Researcher: The binder covers a patch of strands and loops on a DUF5519 family protein from Alphaproteobacteria, where aromatic and other nonpolar side chains lie among charged ones. It is a helical minibinder of 94 residues.

The target sequence is: MMTDQARSTLPREAKGPFAPPPILGGPAQVVADAIAAWPEVKATTHWHLNDQTRVDGIDFYVGPDELGHIHLDGTIHLATTLELGAEMAAEGLGKPFPWARGWTMASVNRLGPDVAVSLFRRNYDRLRPAAH

The starting binder is: MEKELLEAISKYFEYKNSEEKDDEELEDLIWNAKEAAYYAYQDLKDHPDGPLVKELYEFVEKAKEKYPLETLIKDPEFMKEFDKKAKEVLKAFQ

A model of the two together, with the target as the first chain:
């Protein structure tokens, strides 16, 4: 009965233990550093979905809400709404993520760090409009 | 997720059986099959044939730790093993 939309509010424990995020390096690290500096953002290890002993990137949370994550290879999954994701897709900046409804996938390597940061910022602003 | 997995693998074999030769398309199809298997396995962990799905995505993951896909698709051993594993998944889940 639970839909993909409910995944954006799942407790952290369902996604693996809290741990300091890995170092990504390169353009992805520039993006991660920028996001981690935003108010109320918490960064933690993004674990391999099928093996929670394997590091796969960085998860970002705005309070209790997942903002998105960056994988070790620079792949971005943003926890957008269907509406925000459609806007990003229309602009050619991301595309619907096939395995989680409402989520958007993108690439740091394709966009470059400045554009990738801006995508994260748009979703951050949605989650925390008062933080402007 | 099982439906998306079977579709991804079927598209790969449809391409392989065509007369088209585009290395970038081949790379994308292999990657899409690997991704579909990776996400489908969340729902197949207790399935008796779930290990076949896991073995498919892990094979590609481990190969990519050493070489990019553009190199791997030129390796007959990689391609033979990928085809074998993908066929095993199709057989088990069709």

How should I read the comparisons?

Modeller: Every structure and binding outcome here is computed rather than measured. Each variant is compared with the parent sequence, meaning the best binder so far, and all replacements are in the binder.

Researcher: What does Q42R do in helix 2?

Modeller: It is predicted to be neutral, so the parent sequence stays. Glutamine rests against target L49, and arginine keeps that contact while reaching target L10, with no evident benefit.

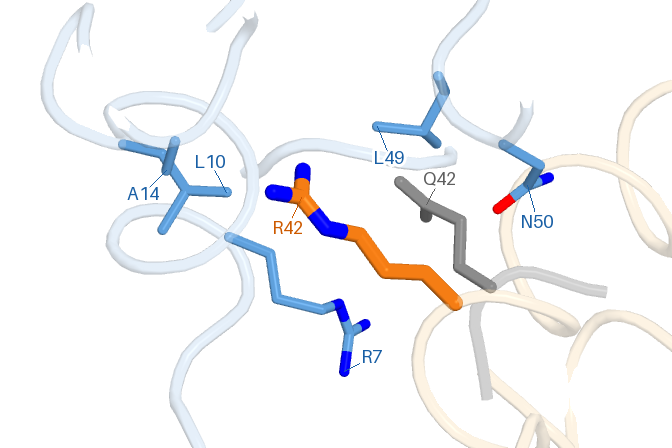
Q42R near target L10 and L49, with the old side chain gray, the new one orange and target residues blue. Dashes in these pictures mark polar contacts in a single prediction; a bond that most other predictions lack is treated as absent in the text.

Researcher: And Y39A in helix 2 with E58R in helix 3?

Modeller: The pair is predicted to weaken binding. Binder Y39 lies against target L49, F97 and W99, while binder E58 only grazes target R54. The variant cannot be placed reliably. Losing the ring and bringing positive charges together could both hurt, but their effects are not separated.

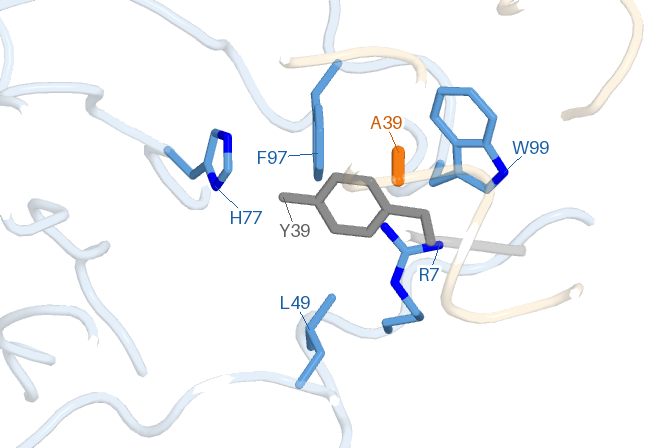
Y39A beside target L49, F97 and W99.

Researcher: What about Y39W with the loop replacement K45T?

Modeller: This is predicted to be deleterious too. Binder K45 only brushes target N50, and the variant has no dependable pose. Tryptophan may fit the tyrosine's site poorly, though either replacement could be responsible.

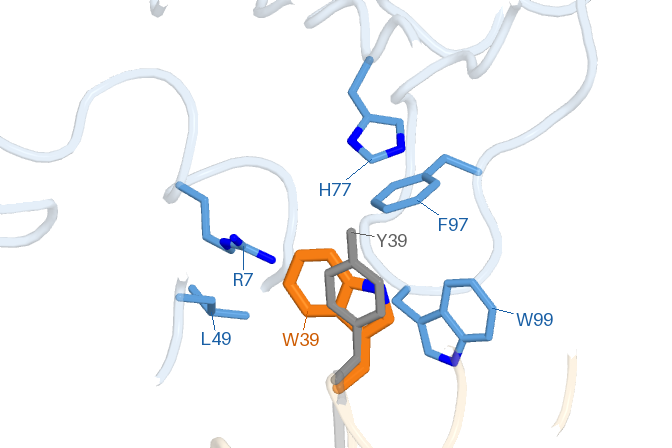
Y39W, overlaid on the parent's pose, near target L49, F97 and W99.

Researcher: How do E4L in helix 1 and A36L in helix 2 fare?

Modeller: Together they are predicted to be neutral, and neither is kept. Binder position 4 stays at the fringe of target W99, while position 36 extends its contact from target W99 to P98. Binder W31 gains contacts as binder E35 loses target W99, so the changes may cancel.

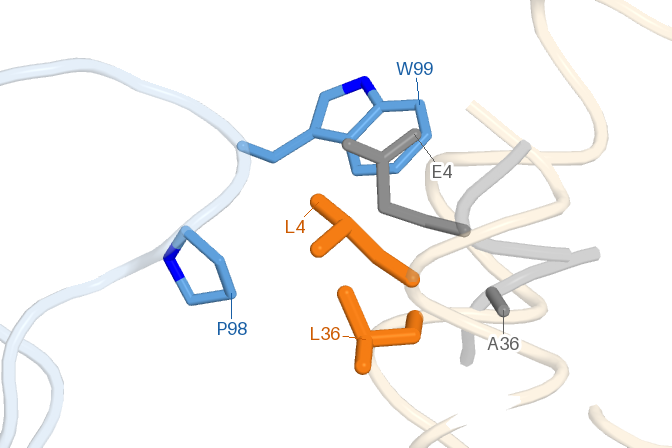
A36L and E4L with target P98 and W99.

Researcher: What happens with K64M in helix 3?

Modeller: It is predicted to boost binding greatly, and this variant becomes the parent sequence. Lysine has no lasting target contact, whereas methionine settles against target D73. Binder W31 also gains a hydrogen bond to target T75 and packing with K95 and M105. A flexible, uncharged side chain may let this whole face seat better.

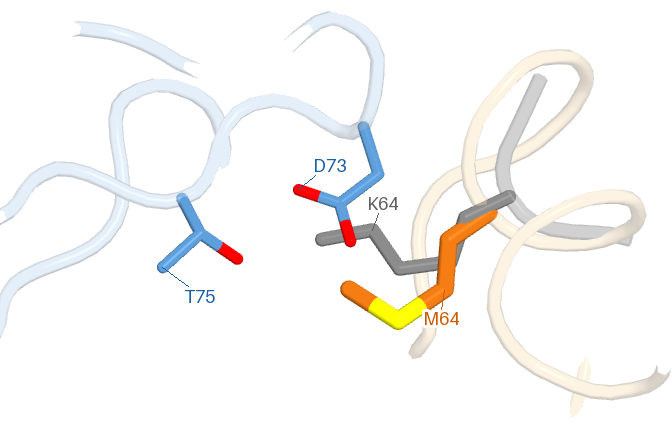
K64M near target D73 and T75, with the old binder overlaid on the new pose.

Researcher: And Q42W combined with M64K?

Modeller: Binding is predicted to weaken sharply. Tryptophan keeps target L49 and adds L10, but lysine gives up target D73. The pose shifts, breaking the salt bridges from binder E27 and D28 to target R110. Undoing the methionine probably explains much of this, although Q42W is not assessed alone.

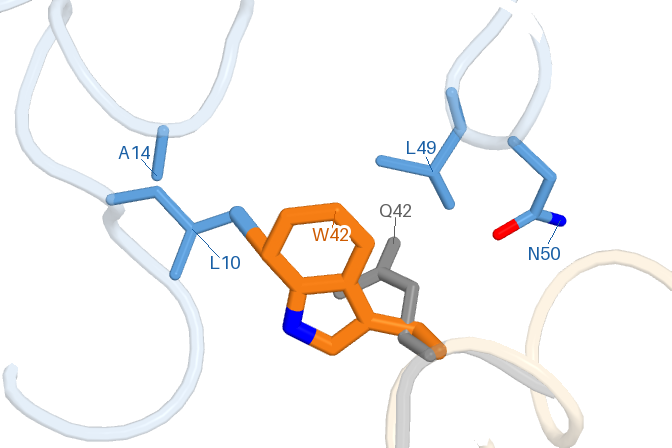
Q42W near target L10 and L49, with the old binder overlaid on the new pose.

Researcher: What does D28Y do in helix 2?

Modeller: It is predicted to be strongly deleterious. Aspartate forms a salt bridge with target R110, while tyrosine instead lies against target K95 and M105. Binder W31 and N32 both lose target K95. The new packing seems a poor trade for the charge pair and those neighbouring contacts.

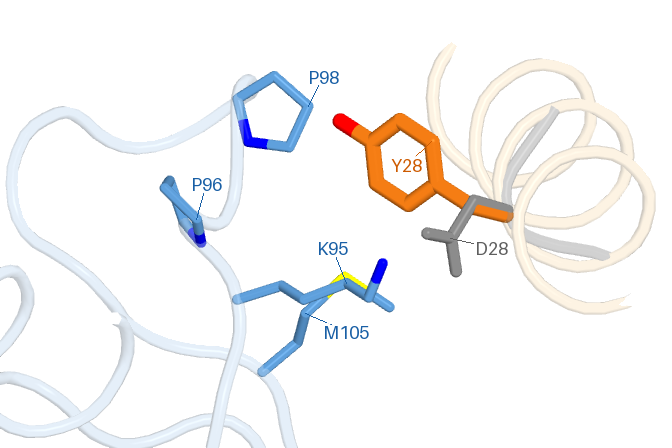
D28Y near target K95 and M105, with the old binder overlaid on the new pose.

Researcher: How about Y39I?

Modeller: That replacement is predicted to diminish binding. Isoleucine still meets target F97 and W99 but loses L49 and H77. Being nonpolar is apparently insufficient without the ring's reach across the site.

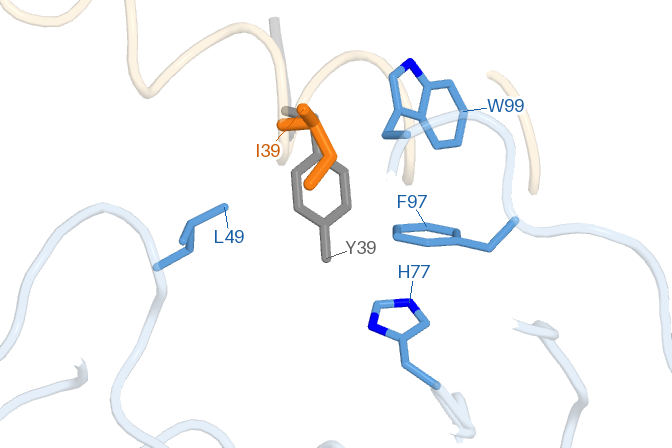
Y39I among target L49, H77, F97 and W99.

Researcher: And E65Q in helix 3?

Modeller: The prediction is neutral, leaving the parent sequence unchanged. Both side chains contact target L72 and D73. Glutamine removes a negative charge near target D56, but binder K54 now approaches target R54, perhaps exchanging one repulsion for another.

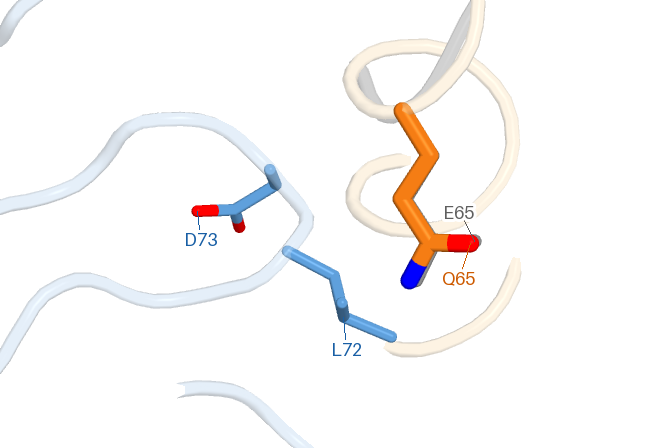
E65Q beside target L72 and D73.

Researcher: What comes of Y38F in helix 2 together with M64Q?

Modeller: They are predicted to diminish binding greatly. In the parent sequence, Y38 touches target H48 and L49 and hydrogen-bonds to target D56 and the L49 backbone, while M64 meets target D73. The variant lacks the tyrosine hydroxyl and makes position 64 polar, but it has no trustworthy pose, and the cause remains unresolved.

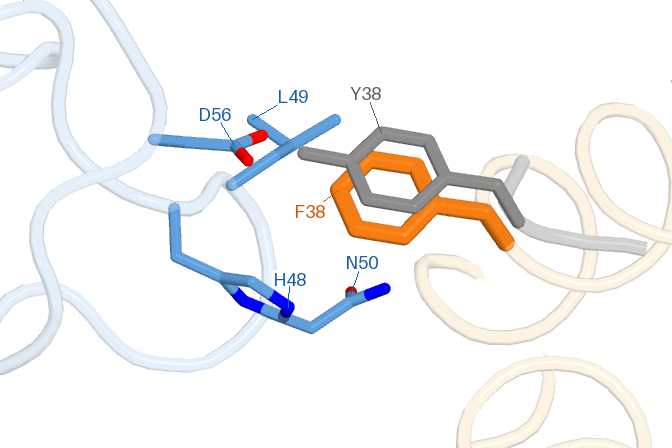
Y38F with target H48, L49, N50 and D56.

Researcher: What about D28T?

Modeller: It is predicted to weaken binding substantially. Threonine only skims target R110, losing the salt bridge, and binder N32 loses its hydrogen bond to target K95. Binder E24 pairs with target R110, apparently without compensating. Together with D28Y, this suggests that position 28 needs its negative charge.

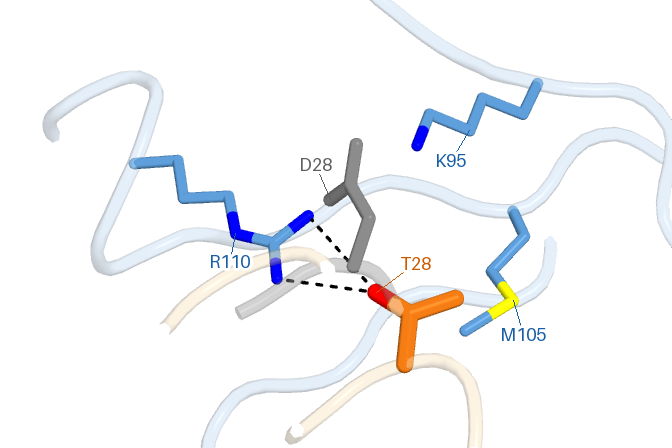
D28T near target K95, M105 and R110.

Researcher: How does Y38I fare?

Modeller: It is predicted to strengthen binding and joins the parent sequence. Isoleucine keeps the contact with target L49 and the hydrogen bond from its own backbone to target N50, but gives up target H48 and the tyrosine's other hydrogen bonds. Binder K34 gains a hydrogen bond to target T75, while binder Y39 loses target H77. A compact side chain may seat the helix better, though the contacts do not clearly explain the gain.

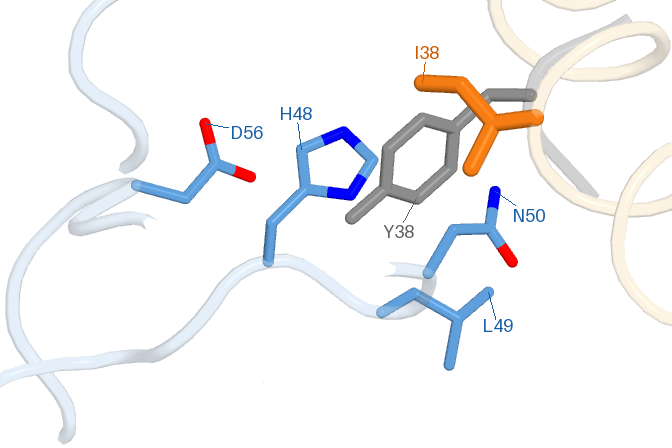
Y38I beside target H48, L49, N50 and D56.

Researcher: And E24Y in helix 2 with Y57E in helix 3?

Modeller: The combination is predicted to be severely deleterious. Binder E24 hardly reaches target R110, whereas binder Y57 leans on target H48 and hydrogen-bonds to N50. Losing that tyrosine is a plausible cause, but the replacements come together and the variant's placement is uncertain.

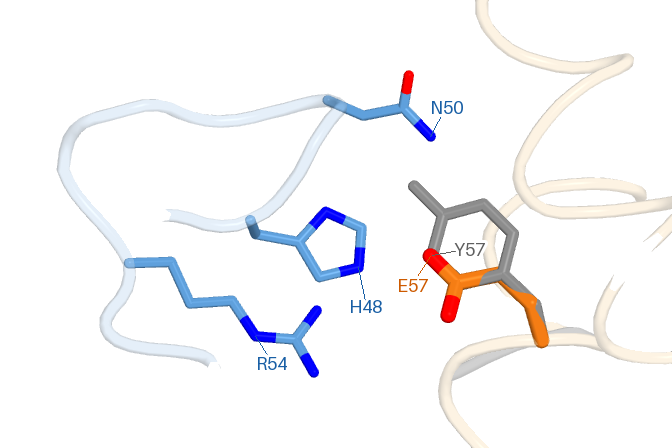
Y57E, overlaid on the parent's pose, near target H48, N50 and R54.

Researcher: What happens when N32E in helix 2 accompanies E65Q?

Modeller: The pair is predicted to be beneficial, and both enter the parent sequence. At binder position 32, a hydrogen bond to target K95 becomes a salt bridge, and binder D28 also pairs with that lysine. Binder Q65 retains target L72 and D73 without the repulsion near D56. The earlier neutral result for E65Q points toward N32E, but that comparison uses a different parent sequence.

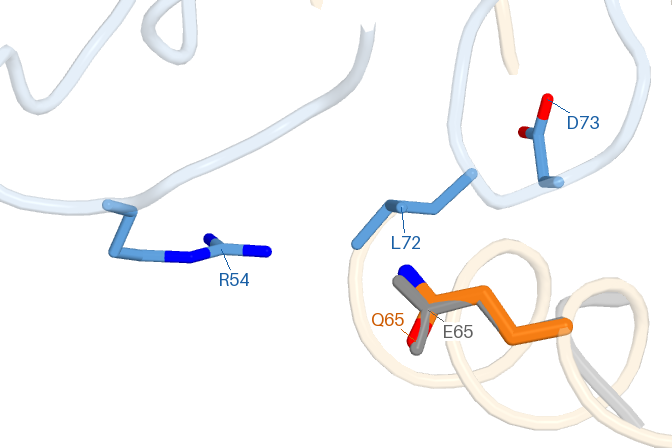
E65Q with target R54, L72 and D73.

Researcher: What does A36L do alone?

Modeller: It is predicted to diminish binding. Leucine touches target W99 as alanine does, but binder E35 loses that contact, as it does in the neutral variant with E4L. The extra bulk may displace its neighbour, this time without compensating gains.

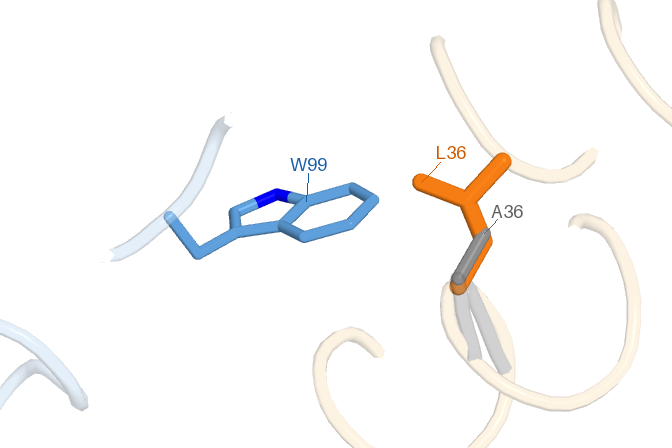
A36L beside target W99.

Researcher: And M64Y?

Modeller: Binding is predicted to weaken greatly, so methionine stays. Tyrosine still contacts target D73, but binder W31 also moves against that residue and loses its packing with target T75 and M105. The rigid ring may disturb the seating that methionine allows.

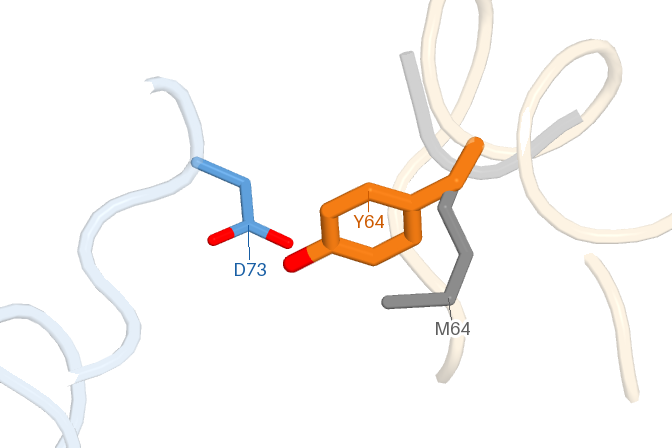
M64Y near target D73, with the old binder overlaid on the new pose.

Researcher: Which variant ranks best overall?

Modeller: The one carrying N32E, Y38I, K64M and E65Q. It is predicted to bind far better than the starting binder, with a confidently modelled interface.

Its sequence is: MEKELLEAISKYFEYKNSEEKDDEELEDLIWEAKEAAIYAYQDLKDHPDGPLVKELYEFVEKAMQKYPLETLIKDPEFMKEFDKKAKEVLKAFQ

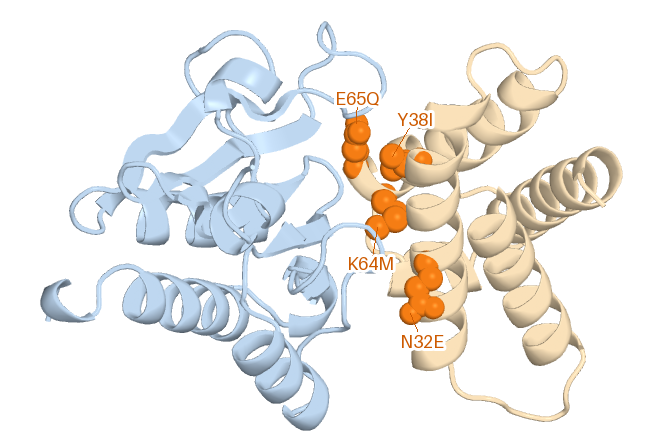
The whole final complex, with the target pale blue, the binder pale orange and side chains that differ from the start as orange spheres.

Researcher: What does this target want from a binder?

Modeller: Along binder helix 2, the predictions favor acidic side chains facing target K95 and R110, especially at position 28 and probably at 32. They favor a compact nonpolar residue at 38 against target L49, a small one at 36 beside target W99, and tyrosine at 39 spanning target L49, F97 and W99. Binder W31 lies across target T75 and M105 and appears central, although no variant replaces it.

On binder helix 3, they favor flexible, nonpolar methionine at 64 against target D73. The best model also keeps binder Y57 against target H48 and N50, and binder E58 and E61 paired with target R54, though their individual contributions are not isolated.

The predictions argue against removing the binder's charge at 28, shrinking the side chain at 39, adding bulk at 36, or placing lysine or tyrosine at 64.